A nanobody at the exposed sheet of a Nocardia protein

A tyrosine sits on one strand of the target, a nuclear transport factor 2 family protein from Nocardia, amid phenylalanines and valines. It offers a binder both a ring to lean on and hydrogen bonding. The binder here is a nanobody, numbered sequentially along its chain rather than by an antibody scheme.

Target: SELGFSTRAVHAGFDPEGRGHRGRDAIAAFWDKAIAATESIEFLFGDSFACGSEVAFTGLIRSTLGGHVIDAEGVFTYRVDEAGKIAALRAYWEVDRAMKTARPA

Starting nanobody: QVQLQESGGGLVQAGGSLRLSCAASGTTVSNKVSGWYRQAPGKEREFVAAIFIADLTVYADSVKGRFTISRDNAKNTVYLQMNSLKPEDTAVYYCAVSRFPFNIDDEYDYWGQGTQVTVSS

The two are predicted to dock like this:
Amino acid sequence: SELGFSTRAVHAGFDPEGRGHRGRDAIAAFWDKAIAATESIEFLFGDSFACGSEVAFTGLIRSTLGGHVIDAEGVFTYRVDEAGKIAALRAYWEVDRAMKTARPA
Amino acid sequence: QVQLQESGGGLVQAGGSLRLSCAASGTTVSNKVSGWYRQAPGKEREFVAAIFIADLTVYADSVKGRFTISRDNAKNTVYLQMNSLKPEDTAVYYCAVSRFPFNIDDEYDYWGQGTQVTVSS
């Protein structure tokens, strides 16, 4: 596919145990599972910045699953290659902090 | 229900210009990835341009310097300005929008129906 992640993409930080994922297939499998486990995922933005092919933004990922809402506040970065694919994607957030936000939807 | 409606295609002489529009409803284009793709008869769909958050833009080599992707958040619309058009730009052009600020899977979540661009010599 011409979409999504490059074949050599690096993906880190979204797994609560800190495990990274390398390569398009592994990253796609992670997101397929994450999407299937949630009722919705949305991003609520603070500030964003771009320099060259890289982006950083602050905010939170709001996930709704099992009738509950969880806000994962953090810093998120990605780099885009010349073909418009994600070459690196990272999230910096704290699991315990996010879990304390859990509330009924 | 998410819908993407392309417009602005048509017939143009080589060297001419066209501006494509992709009006979105049921989703917002702000803070998400939007892209333009094209497919000529008998060929695979190919990347043209994408716009990411903070207006980071990326272009296929074949269109750099001639095409400009942009976004109007107030009108919930993505544009592709195409200048110095060549016969090889002839294709159906599709807009695509992701649900997220980055492309997280092998496919965009939403695609338009396409608009024909034909460049004659």

The tyrosine is the target's Y78. The nanobody's CDR2 lies over it and the nearby V55 and V80, while CDR3 reaches the target's F43, F45, F57 and helical W31. All structures, and all verdicts on whether binding rises, falls or holds, come from computation rather than measurement. Each round makes swaps in the nanobody and compares the result with the reference, the best design so far.

Round 1 tries F52L+D106G, and the variant is predicted to be a weaker binder than the reference. In CDR2, F52 rests on the target's Y78 and V80; leucine leaves both and touches the target's L3. In CDR3, glycine trades a backbone hydrogen bond with the target's S1 for one with L3. Losing the ring may be the cost, but the swaps are not separated.

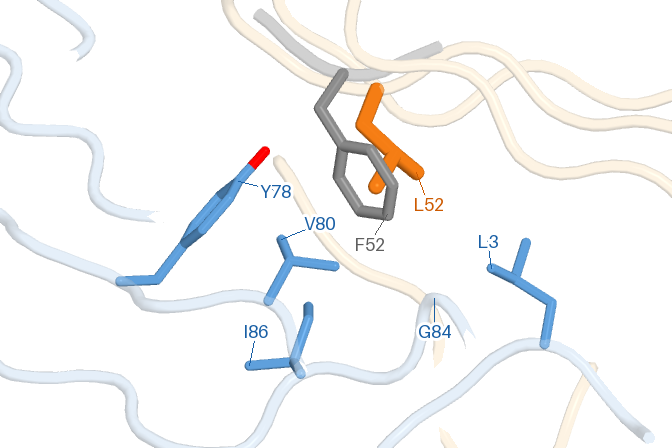
F52L beside the target's L3, Y78 and V80, with the old side chain gray, the new one orange and target residues blue. Dashes in these pictures mark polar contacts in a single prediction; the description keeps to bonds found in a majority of the models.

In round 2, V58I+F102L looks like a worse binder in the model. Isoleucine keeps the CDR2 contacts with the target's V80, E82 and G84. F102 of CDR3, however, spans the target's W31, F43, Y78, I86 and L89, and leucine retains only L89. An underfilled hydrophobic pocket is the likelier explanation.

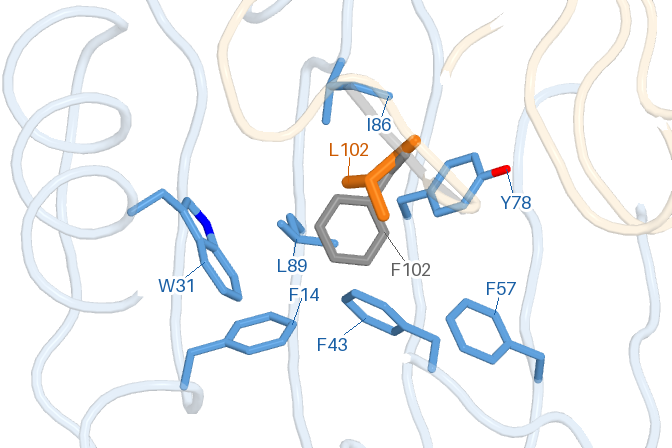
F102L among the target's W31, F43, Y78, I86 and L89.

Round 3 applies R99L+P101L, which is predicted to disfavor binding strongly. R99 only grazes the target's I35, but P101 lies against its F43, F45 and F57 and makes a backbone hydrogen bond to Y78. The variant cannot be placed reliably, so there are no new contacts to read, and either CDR3 swap could be responsible.

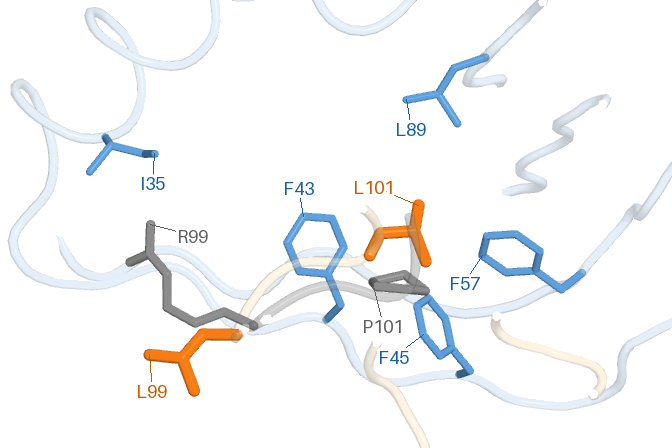
R99L+P101L with the target's I35, F43, F45 and F57.

Round 4 brings N31Y+F100T, which weakens the computed association. The CDR1 residue moves from the target's F45 to F43, and threonine finds no stable partner where F100 covered the target's I41 and F43. The nanobody also shifts. A small polar side chain may be a poor substitute for the ring, though the added bulk in CDR1 could matter too.

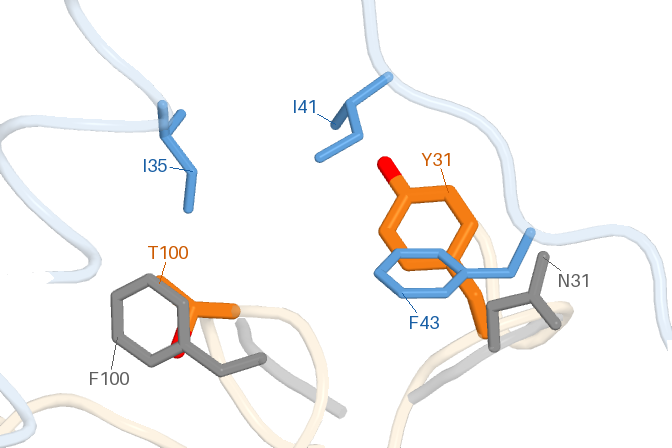
N31Y+F100T near the target's I41 and F43, with the old binder overlaid on the new pose.

With D106R+Y108F in place in round 5, predicted binding is about the same as for the reference. Arginine gives up the backbone bond to the target's S1 and lies against its R24, while phenylalanine touches L3 as tyrosine did. This end of CDR3 seems to tolerate even a charge reversal. The swaps are not kept.

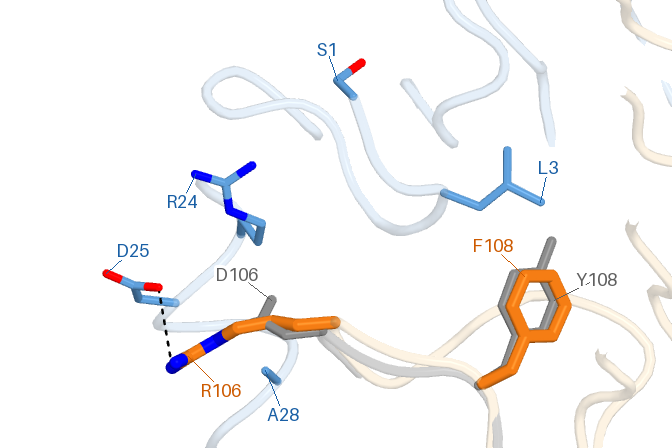
D106R+Y108F with the target's S1, L3 and R24.

Round 6 tries P101A+D105N, predicted to be the stronger binder. Alanine preserves proline's aromatic contacts and the backbone bond to the target's Y78. D105 only brushes the target's L3, G4 and F5, whereas the neutral asparagine settles on A28 in a helix. Shedding a charge may make that approach easier. Both swaps enter the reference.

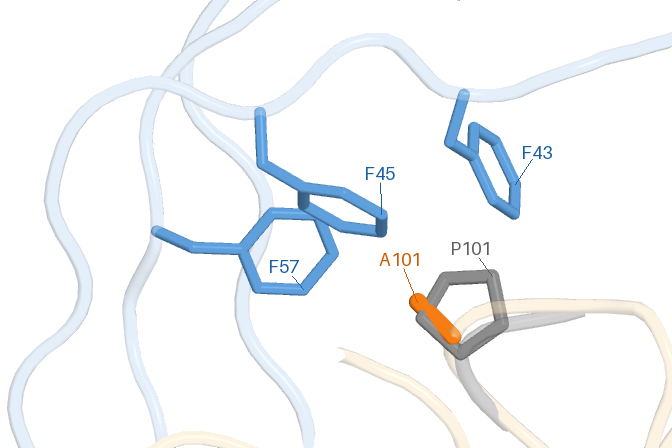
P101A against the target's F43, F45 and F57.

In round 7, L56F looks like a much worse binder in the model. This CDR2 leucine fits against the target's S53, V55 and V80. Phenylalanine loses V55, the nanobody shifts, and its framework F47 leaves the target's A83 and G84. The spot is hydrophobic, but apparently shaped for a branched chain rather than a broad ring.

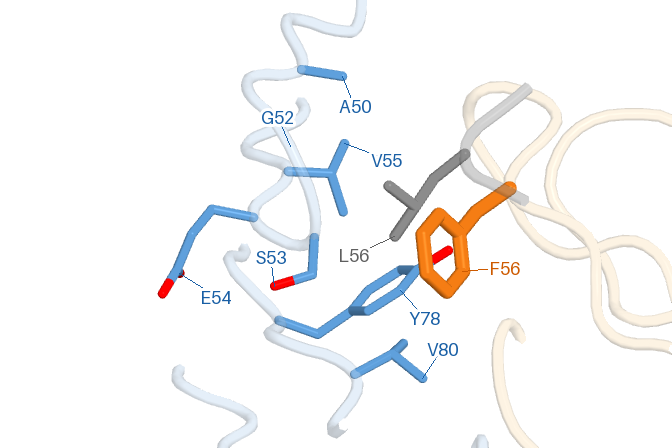
L56F beside the target's S53, V55 and V80.

Round 8 applies N31W, which is predicted to disfavor binding strongly. Tryptophan touches the target's F45 just as asparagine does, and the nanobody's F52 loses the target's G84. These modest changes do not explain so large a drop, although the double ring may simply be too bulky.

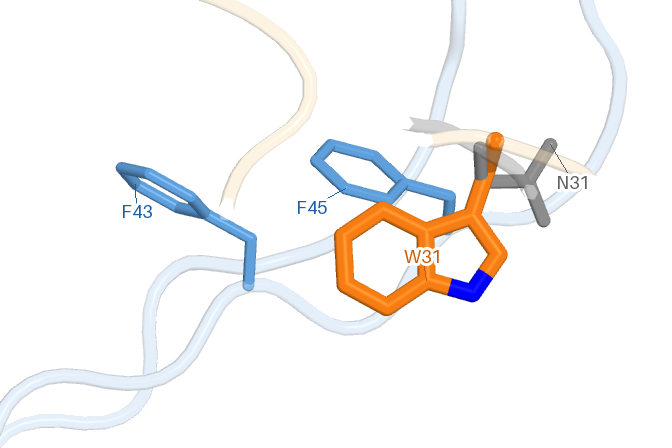
N31W next to the target's F43 and F45.

Round 9 brings V58F+F100L, which weakens the modelled association. The ring at 58 keeps the target's V80 and G84 but loses E82, and leucine at 100 exchanges the target's F43 for W31 while holding I41. The nanobody's F47 and F52 both slip off G84, so crowding at this target loop is plausible, but neither swap is tested alone.

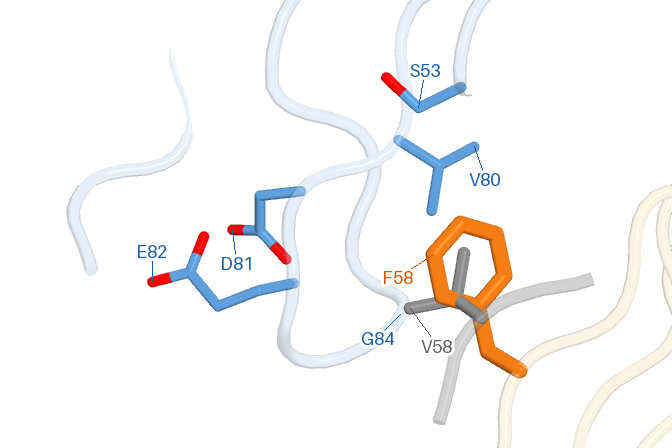
V58F beside the target's V80, E82 and G84.

With A101P in round 10, predicted binding is stronger than for the reference, and the swap is kept. The restored proline holds the target's F43 and F57 and the backbone bond to Y78, while the nanobody's I53 takes over contact with F45. The contacts show no clear gain, so proline may help by stiffening the loop. The reference now differs from the start only by D105N, which points to that swap as the source of the gain in round 6.

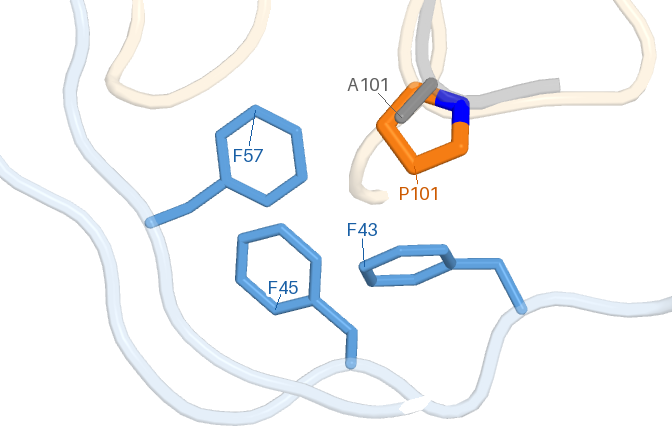
A101P against the target's F43, F45 and F57.

Round 11 tries F52V, predicted to be the weaker binder. Valine still touches the target's Y78 and V80 but no longer reaches G84 and I86, and the nanobody's A54 loses the target's F49 and A50. As with leucine in round 1, a smaller aliphatic group seems unable to cover what the ring covers.

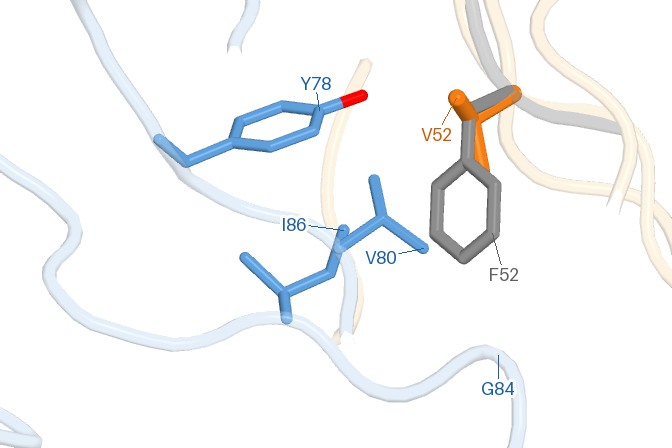
F52V with the target's Y78, V80, G84 and I86.

In round 12, P101Y+N105V looks far worse than the reference in the model. Tyrosine lies on the target's E42 and F43, giving up F57 and the backbone bond to Y78. Valine barely reaches the helix where N105 meets the target's A28 and W31, and the nanobody shifts. Together with round 3, this suggests little room at 101, though both rounds include a second swap.

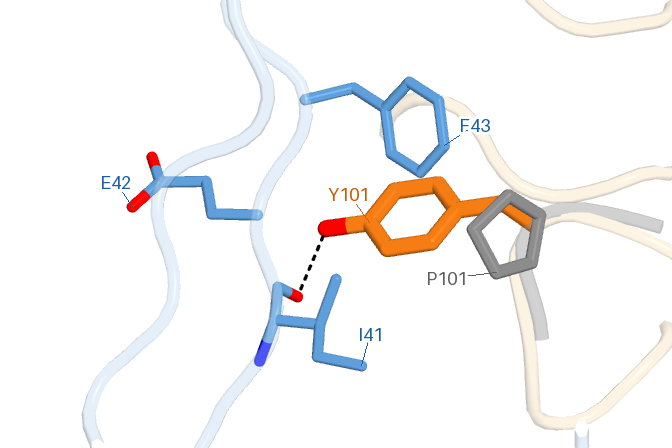
P101Y near the target's I41, E42 and F43, with the old binder overlaid on the new pose.

Round 13 applies N103R, which is predicted to disfavor binding. Both side chains merely skim the target near I86, so direct contacts explain little. The nanobody's F47, F52 and V58 lose the target's G84, I86 and V80 respectively, hinting that the long, charged chain disturbs its neighbors.

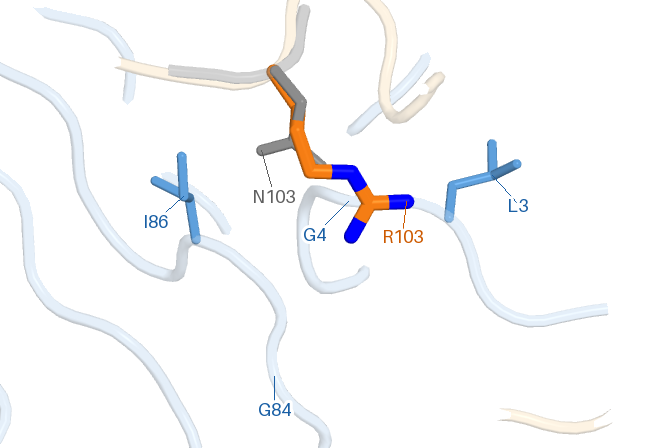
N103R near the target's G84 and I86.

Round 14 brings F52K, which greatly weakens the computed association. Lysine abandons the target's Y78 and V80, touching L3 and hydrogen bonding to the backbone of G84. The nanobody shifts, and its K32 forms a salt bridge with the target's E42. These polar gains apparently cannot repay the loss of a ring on a hydrophobic patch.

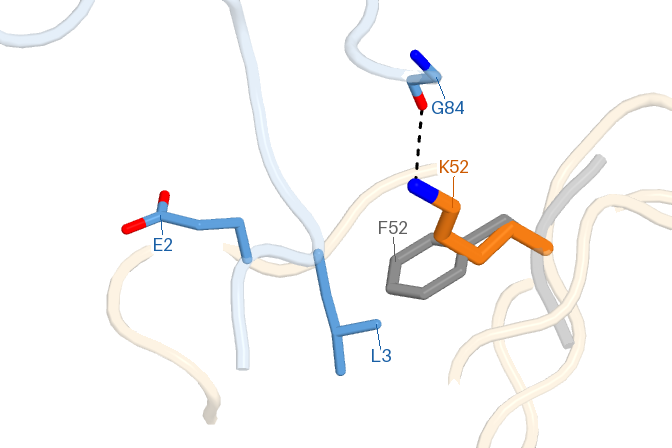
F52K with the target's E2, L3 and G84, the old binder overlaid on the new pose.

With N31G+F100Y in round 15, predicted binding is weaker than for the reference. Glycine, lacking a side chain, nearly loses the target's F45, and tyrosine moves from the target's I41 and E42 to F43. The nanobody's N105 also leaves the target's A28. Either swap could account for the decline.

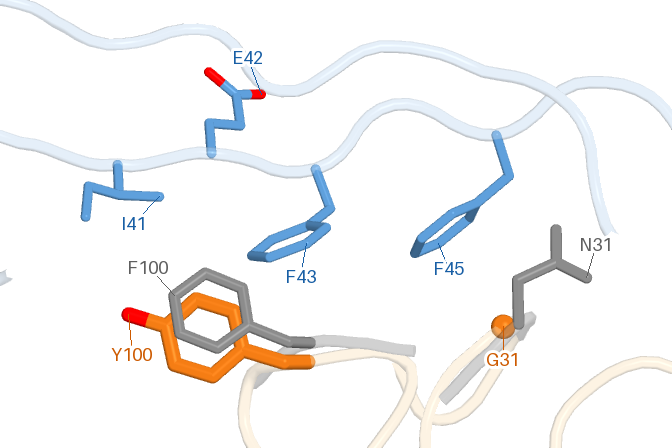
N31G+F100Y with the target's I41, E42, F43 and F45.

Round 16 tries N31H+V33I in CDR1, predicted to be the stronger binder. Histidine stays on the target's F45, and isoleucine adds a light touch on I86 to valine's slight contact with Y78. Farther off, the nanobody's N105 gains a backbone hydrogen bond with the target's R24, and its E107 forms a salt bridge with the same arginine. A compact ring may suit F45, or the extra carbon at 33 may seat the loops better; the credit cannot be divided. Both swaps join the reference.

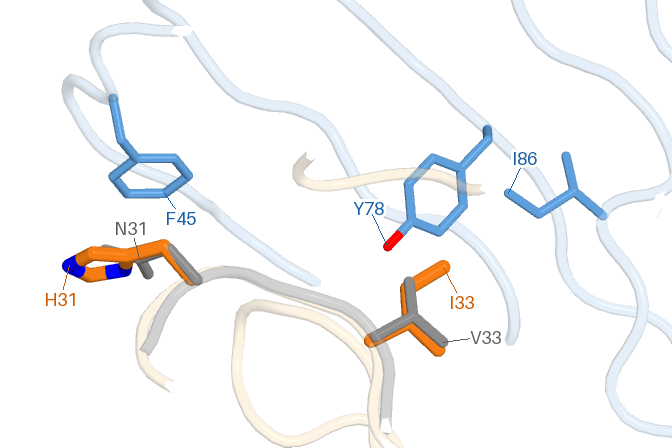
N31H+V33I with the target's F45, Y78 and I86.

In round 17, I53V looks neither better nor worse in the model, and the reference stays. This CDR2 residue keeps the target's F57 and Y78, exchanges V55 for F45, and makes a backbone bond to Y78. The patch seems to accept a slightly smaller branched side chain.

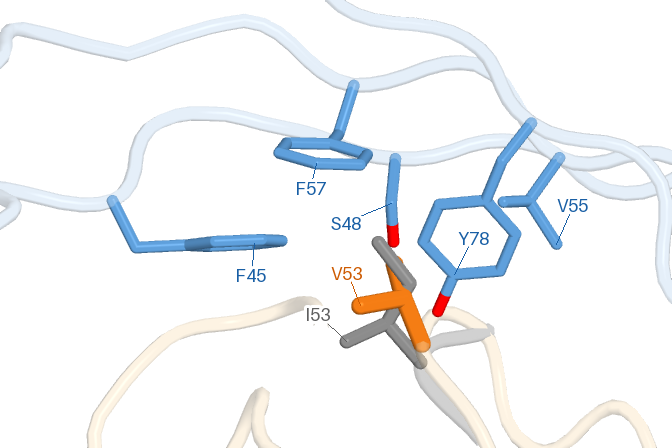
I53V among the target's F45, V55, F57 and Y78.

Round 18 applies F52Y, which is predicted to be binding-neutral and is not kept. The ring retains the target's Y78, V80 and G84, and its hydroxyl can supply the new hydrogen bond to the backbone of G84. That bond may only offset the cost of stripping water from the hydroxyl.

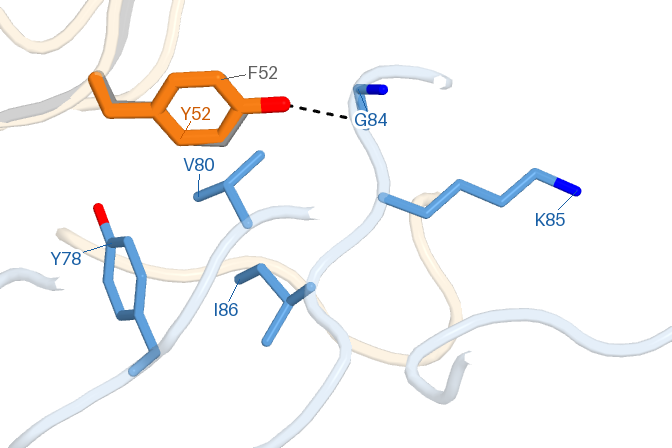
F52Y beside the target's Y78, V80 and G84.

Round 19 brings F52Y+I53L, which leaves the computed association essentially unchanged. Tyrosine behaves as before, while leucine lies on the target's F45, S48, V55 and F57 and makes a backbone bond to Y78. The nanobody's E107 loses its salt bridge with the target's R24. Since F52Y is neutral alone, leucine also appears tolerated, and the reference stands.

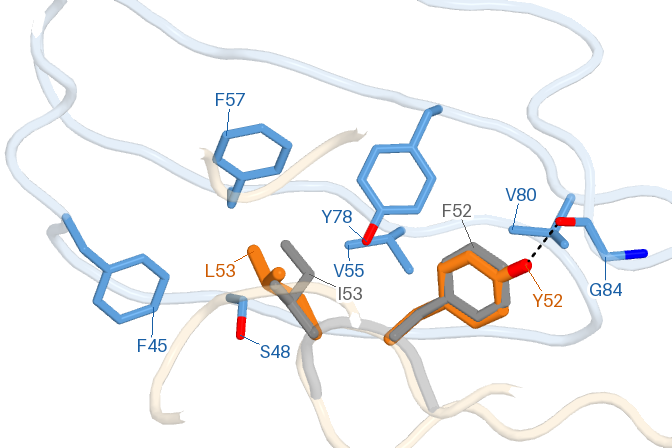
F52Y+I53L with the target's F45, S48, V55, F57, Y78, V80 and G84.

The best design overall is the reference from round 16, carrying N31H+V33I+D105N. It is predicted to bind far better than the starting nanobody, with a confidently modelled interface.

Final nanobody: QVQLQESGGGLVQAGGSLRLSCAASGTTVSHKISGWYRQAPGKEREFVAAIFIADLTVYADSVKGRFTISRDNAKNTVYLQMNSLKPEDTAVYYCAVSRFPFNINDEYDYWGQGTQVTVSS

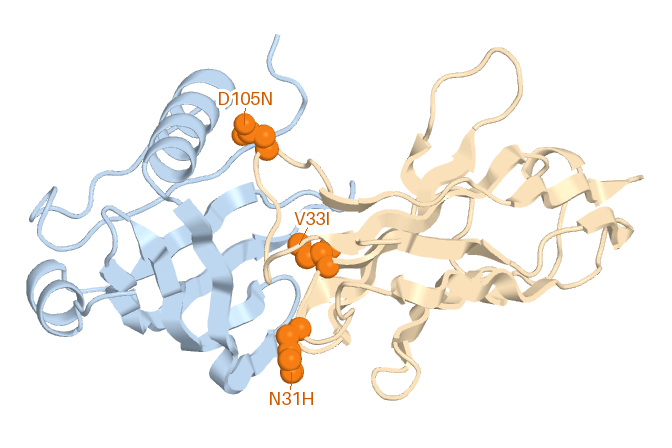
The final complex, with the target pale blue, the nanobody pale orange and the side chains that differ from the start as orange spheres.

For this target, the predictions favor close hydrophobic cover around its Y78. In the nanobody's CDR2, that means phenylalanine or tyrosine at 52, isoleucine, valine or leucine at 53, leucine at 56 and valine at 58. In CDR3 they favor proline at 101, with its backbone bonded to the target's Y78, and, on the evidence of paired swaps, phenylalanines at 100 and 102, the latter filling the pocket by the target's W31 and L89. At the rim they favor asparagine over aspartate at 105, against the target's helix, and histidine at 31, on the target's F45, together with isoleucine at 33.

The predictions weigh against a small or charged residue at 52, phenylalanine at 56, tryptophan at 31, arginine at 103 and, less certainly, large side chains at 58 and 101. Neither extra bulk nor an extra hydrogen bond is enough in itself to improve predicted binding; each side chain has to fit the space the target leaves for it.